# Minibinder variants against a MoaD/ThiS family protein

Target, a MoaD/ThiS family protein from Gammaproteobacteria: MLTVRANGSVKNALDGAESVEVTASTIRELLNRLADRYPAFARELDAGIAVAINGEIYRDDRDVPIPADAEVFLLPRIPGG

Starting design, a 66-residue minibinder: KLRARLEALRKKLGSRQVGKLVGALGSMVKFAAELAKFPPEDRKFAAAHIYVFYLGMDVDDALNNQ

In silico complex, binder last:
């Protein structure tokens, strides 16, 4: 069970939750499950979501495995763009 | 070699710190304030981590244009 955090527009897309708990083993699985749970997040995902896992930023690679105790933070598409 | 310097800071940087830096990108004042929470020697590399890995900037440009 991962504790996933966000701020800004991504946090708003998760109904304003500071964190949500999700079971996932890859970035793809994580994002798909969040999009299923939160329709607004599906739109953010279409606009582009980067994921920080233990501080490491993944913009494009969705097949990255997520360690079970990882610190996960969702990042929006690039500001100003 | 430049990647090695960024990798060393990667181990000090947590996902919440990354999130705060990214969230502050829209304001020079807020971004500087988040960077100020780092030791002075790490600030350049913390910013470069965001520029390179989040914004897709070239490593040399990120380190030399601060």
């Amino acid at each position: 069970m991962l504790t996933v955090r966000a701020n800004g527009s991504v946090k708003n897309a998760l109904d304003g939750a500071e964190s949500v708990e999700v079971t996932a083993s890859t970035i793809r699985e994580l994002l798909n499950r969040l999009a299923d749970r939160y329709p607004a997040f599906a739109r953010e995902l279409d606009a582009g979501i980067a994921v920080a896992i233990n501080g490491e930023i993944y913009r494009d690679d969705r097949d990255v495995p997520i360690p079970a105790d990882a610190e996960v933070f969702l990042l929006p598409r690039i500001p100003g763009g | 070699k430049l990647r090695a310097r960024l990798e060393a800071l990667r181990k000090k940087l947590g996902s919440r710190q990354v999130g705060k830096l990214v969230g502050a990108l829209g304001s020079m004042v807020k971004f500087a304030a988040e960077l100020a929470k780092f030791p002075p020697e790490d600030r350049k590399f913390a910013a470069a981590h965001i520029y390179v890995f989040y914004l897709g900037m070239d490593v040399d440009d990120a380190l030399n244009n601060q």

The site is a patch of target strands bearing Ala50, Ala52, Ile57 and Leu75, bordered by the loop at Asn54 and Gly55 and by charged residues including Arg5, Glu56, Arg59 and Glu71. From binder helix 2, Val18 and Val22 rest on the patch, while Ser15 hydrogen-bonds to the target backbone at Ala52, Asn54, Gly55 and Glu71. Binder helix 4 contributes His49, Phe53, Tyr54 and Leu55, and helix 1 adds Arg10.

All structures and binding effects here are computed rather than measured. Each round mutates the best design so far.

## Helix 4 and the area around target Glu56 and Ile57

The first round makes F53D, replacing a helix 4 phenylalanine that lies against target Ile57. After this mutation, the binder likely binds as before, and the starting design stays. Asp53 still touches Ile57, and binder His49 now does too, while binder Arg10 loses its salt bridge to target Glu56. The aromatic ring appears dispensable.

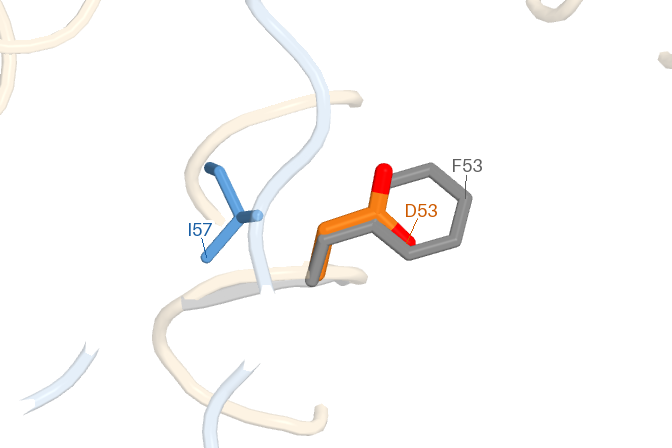
F53D beside target Ile57, with the old side chain in gray, the new one in orange and the target in blue. These views use one predicted model apiece and draw its polar contacts as dashes; the discussion ignores those that don't recur across predictions.

F53R swaps the same ring on target Ile57 for arginine. This variant should bind more tightly than the starting design, and it becomes the best design so far. Arg53 keeps the Ile57 contact, hydrogen-bonds to that residue's backbone and forms a salt bridge with target Glu56. Binder Arg16 also reaches target Phe73. These additions may help, though none is shown to cause the gain.

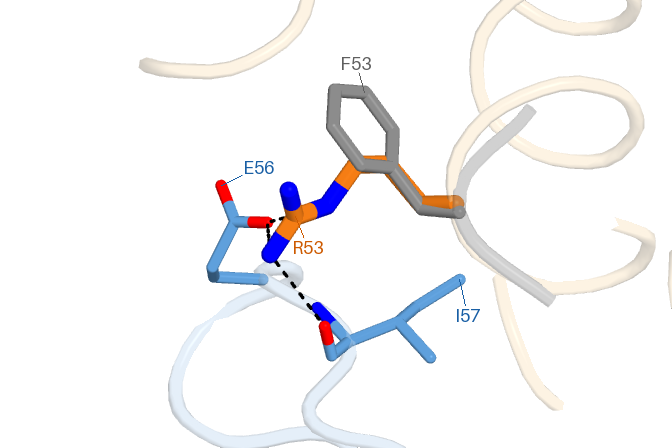
F53R with target Glu56 and Ile57.

The next round combines S15Y, R53W and Y54W. Binder Ser15 bonds to the target backbone, Arg53 engages target Glu56 and Ile57, and Tyr54 covers target Ala50, Ile57, Leu75 and Ile78 while bonding to the Pro76 backbone. Introducing all three sharply lowers predicted affinity, and they are dropped. The variant has no reliable bound position. Larger rings probably crowd the interface, but no single mutation can be blamed.

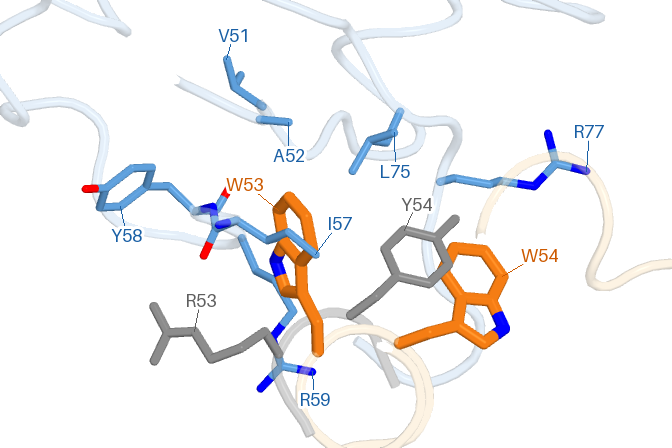
Y54W and R53W overlaid on the earlier pose, with target residues including Ala52, Ile57, Arg59 and Leu75.

R10W replaces the helix 1 arginine that pairs with target Glu56. After this mutation, the binder likely binds far more loosely, so Arg10 stays. The complex cannot be modelled with confidence. Since the same salt bridge disappears harmlessly with F53D, tryptophan's bulk is a likelier cause than the missing ion pair.

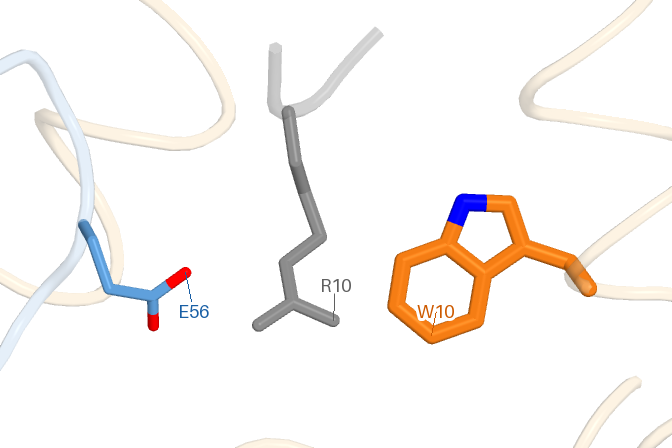
R10W overlaid on the earlier pose, near target Glu56.

## Around target Gly55

L13Y changes a binder loop leucine that only grazes target Asn54 and Gly55. The variant should bind much less tightly than the best design so far and is set aside. Its placement on the target is uncertain. Such light contacts do not explain the loss, though a long aromatic side chain may disturb the loop leading into helix 2.

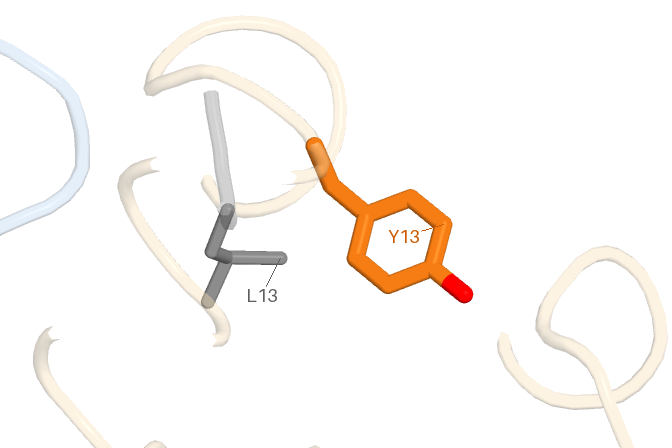
L13Y overlaid on the earlier pose, with no target residue close enough to draw.

H49Y alters the helix 4 histidine that hydrogen-bonds to the backbone of target Gly55. Introducing it greatly lowers predicted affinity, and His49 is retained. No dependable complex emerges. Tyrosine carries its donor group farther out than histidine does, so it probably cannot make the same bond in the same space.

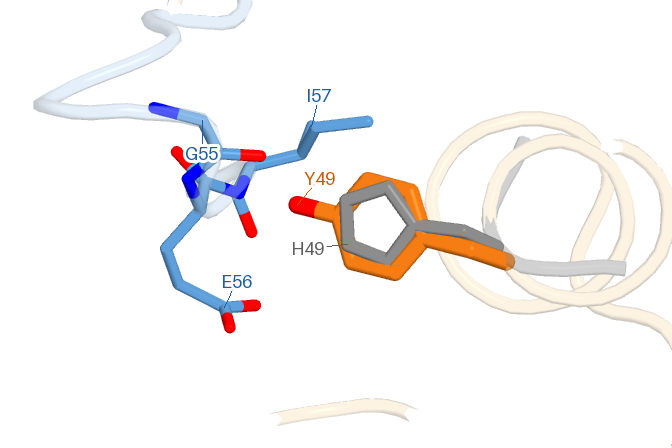
H49Y overlaid on the earlier pose, with target Gly55, Glu56 and Ile57.

H49W puts tryptophan in place of that same partner of target Gly55. After this mutation, the binder likely binds far more weakly, and histidine again stays. The bound arrangement is unresolved. Both replacements can donate a hydrogen bond, which suggests that size and geometry are what matter here.

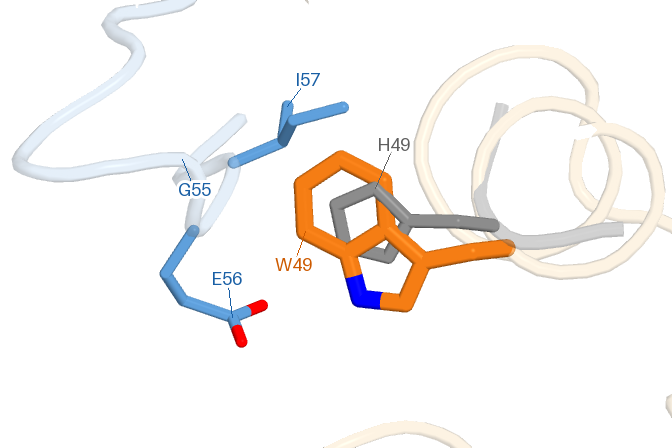
H49W overlaid on the earlier pose, with target Gly55, Glu56 and Ile57.

## The target's strands and their charged rim

R53G removes the binder side chain that pairs with target Glu56 and both touches and bonds to target Ile57. The variant should bind about as well as the best design so far, which keeps Arg53. Gly53 merely brushes target Ile57 and Arg59. Arginine's contacts therefore seem inessential, and they do not fully explain its advantage over phenylalanine.

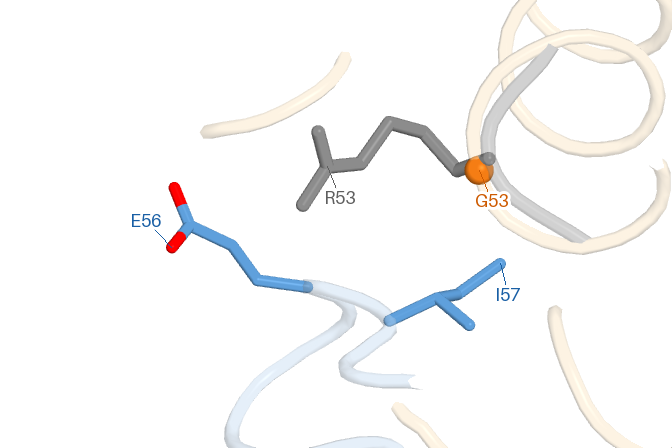
R53G with target Glu56 and Ile57.

V18W changes the helix 2 valine nestled among target Ala52, Gly55, Ile57 and Leu75. Introducing it is predicted to cut affinity severely, so Val18 remains. The binder finds no convincing position. Valine seems to fill this shallow hydrophobic spot already, and an indole ring would probably push the helix away.

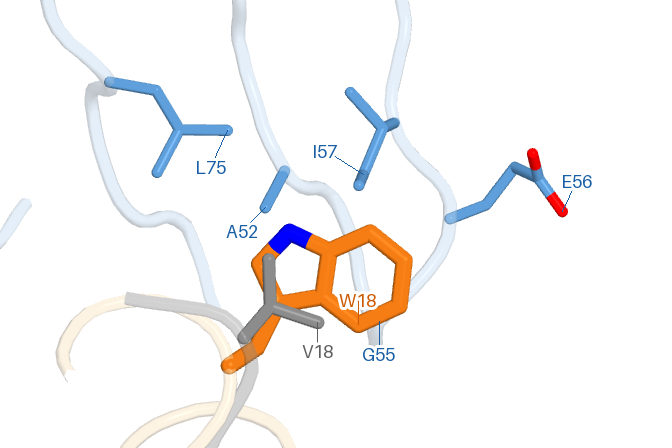
V18W overlaid on the earlier pose, among target Ala52, Gly55, Glu56, Ile57 and Leu75.

R16Y, K30E and R53G come together. Binder Arg16 lies against target Phe73 and the like-charged Arg5, Lys30 on helix 3 has no lasting target contact, and Arg53 meets target Glu56 and Ile57. After these mutations, the binder likely binds much as before, and none is carried forward. Tyr16 hydrogen-bonds to target Arg5 and rests on Arg5, Glu71 and Phe73, while the Gly53 backbone bonds to target Arg59. Binder Ser15 gains target Val72, and binder Tyr54 trades target Ile57 for Pro79 and a bond to the Arg77 backbone. Relief of charge repulsion may be minor or offset by the other changes.

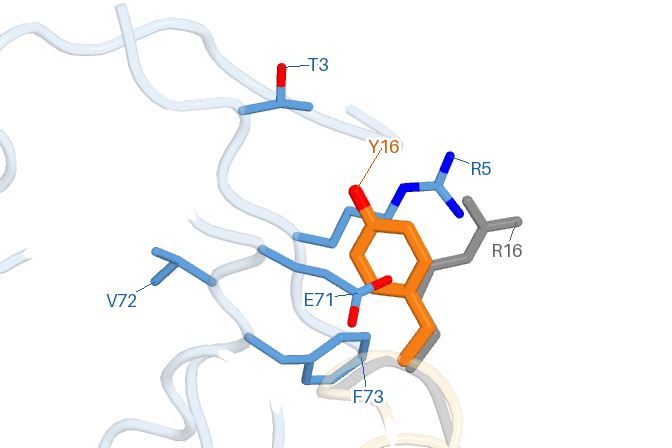
R16Y with target residues including Arg5, Glu71 and Phe73.

V22L lengthens a helix 2 side chain that sits on target Leu75 and Pro76. The variant should bind far less tightly than the best design so far and is discarded. No trustworthy pose results. Leucine is also hydrophobic, so its extra length or different branching probably spoils a close fit.

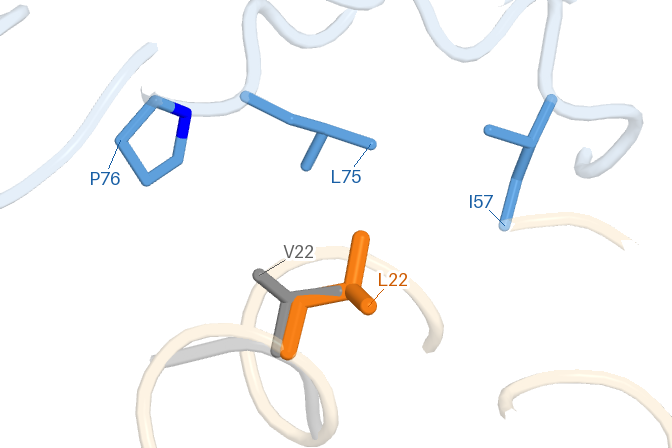
V22L overlaid on the earlier pose, with target Ile57, Leu75 and Pro76.

## The binder's loops and helix ends

G56E adds a side chain just past binder helix 4, where glycine skims target Arg59. Introducing it lowers modelled affinity steeply, and Gly56 stays. Despite the opposite charge nearby, the binder cannot be placed reliably. The loop may need a backbone shape that favors glycine, or it may lack room for glutamate.

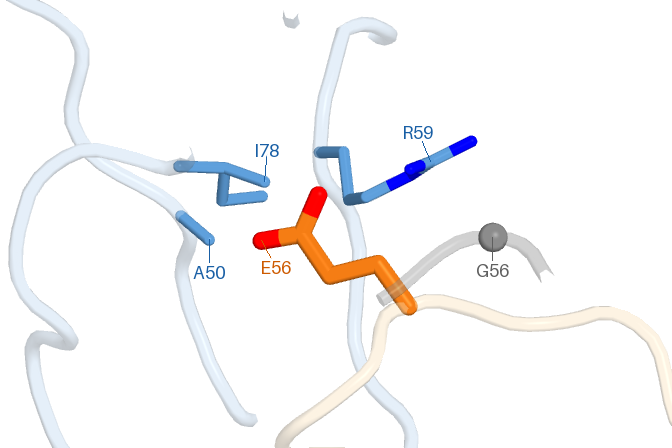
G56E overlaid on the earlier pose, with target Ala50, Arg59 and Ile78.

The next round combines L13I, G14T and K20D. In the binder loop, Leu13 lightly touches target Asn54 and Gly55, and Gly14 lightly touches target Gly55 and Glu71. Lys20 on helix 2 makes no consistent contact. After these mutations, the binder likely binds much tighter, and all three enter the best design so far. Ile13 settles against target Gly55, Thr14 keeps glycine's faint contacts, and Asp20 just reaches target Asn7. Binder Arg16 stops packing against target Arg5 and bonds through its backbone to target Glu71, while binder His49 gains target Ile57. The beta-branched residues may steady the loop, or the charge reversal may help, but their effects cannot be separated.

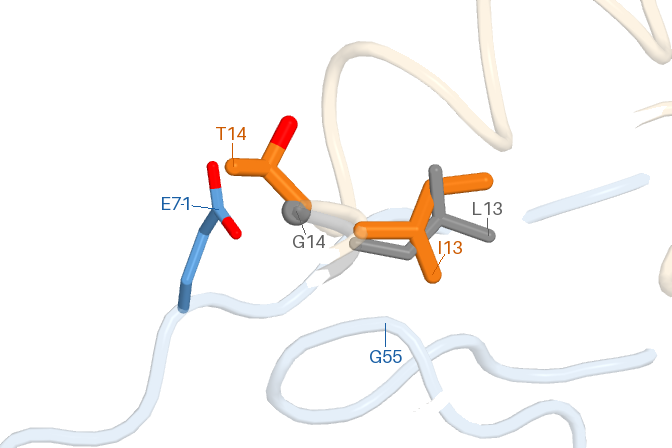
L13I and G14T with target Gly55 and Glu71.

L55D replaces a helix 4 leucine that now has only glancing contact with target Arg59 and Ile78. The variant should bind much more weakly than the best design so far, so Leu55 is kept. Its bound position is unclear, and the lost contacts seem too slight to explain this. Aspartate may destabilize the helix end or sit poorly beside the target's nonpolar Ile78.

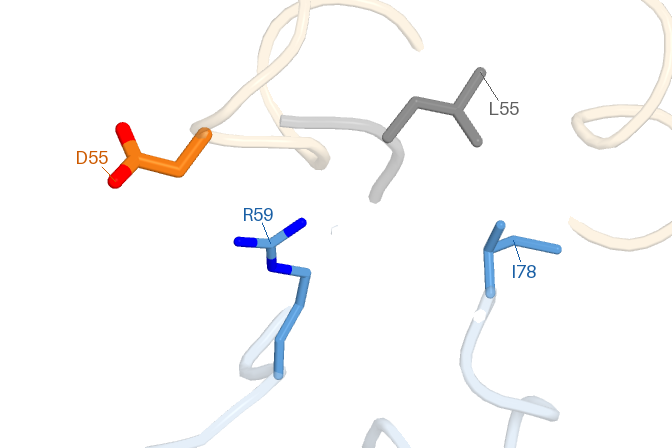
L55D overlaid on the earlier pose, with target Arg59 and Ile78.

K1S changes the binder's first residue, which has no stable contact with the target. Introducing it raises predicted affinity, and the mutation is carried forward. Ser1 makes no stable contact either, so the interface offers no explanation for the gain.

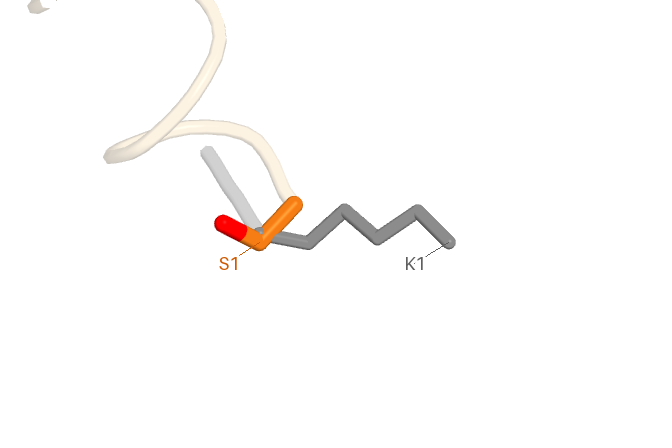
K1S, with no target residue close enough to draw.

T14Y replaces the binder loop threonine that brushes target Gly55 and Glu71. After this mutation, the binder likely binds far more loosely, and Thr14 stays. No credible complex is predicted. Glycine and threonine both fit here, so a large ring probably collides with the target and dislodges neighboring binder Ser15.

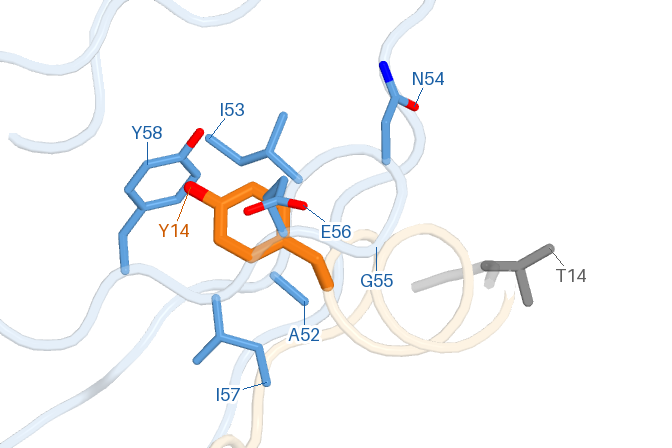
T14Y overlaid on the earlier pose, with the target stretch from Ala52 to Tyr58.

## The whole interface

The best design overall carries K1S, L13I, G14T, K20D and F53R. It is predicted to bind far more tightly than the starting design, with a confidently modelled interface.

Final sequence: SLRARLEALRKKITSRQVGDLVGALGSMVKFAAELAKFPPEDRKFAAAHIYVRYLGMDVDDALNNQ

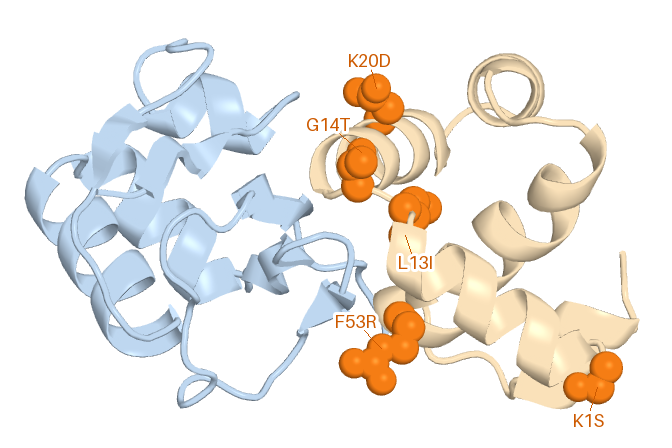
The final complex, with the target in pale blue, the binder in pale orange and side chains that differ from the start as orange spheres.

The predictions favor compact binder residues at the center of the site: Val18 and Val22 on the hydrophobic strands, and Ser15 and His49 bonding to the target backbone around Gly55. Binder Tyr54 covers target Ala50, Ile57, Leu75 and Pro76, although neither it nor Ser15 is tested alone. Binder position 53 is tolerant, with arginine ahead of phenylalanine and glycine about level with arginine. Ile13, Thr14 and Asp20 are favored as a set, and Ser1 is favored for reasons the contacts do not show.

In the binder, the predictions argue against large aromatic replacements at positions 10, 13, 14, 18 and 49, against even leucine at 22, and against aspartate at 55 or glutamate at 56. Overall, they favor a close fit and backbone hydrogen bonds over added bulk.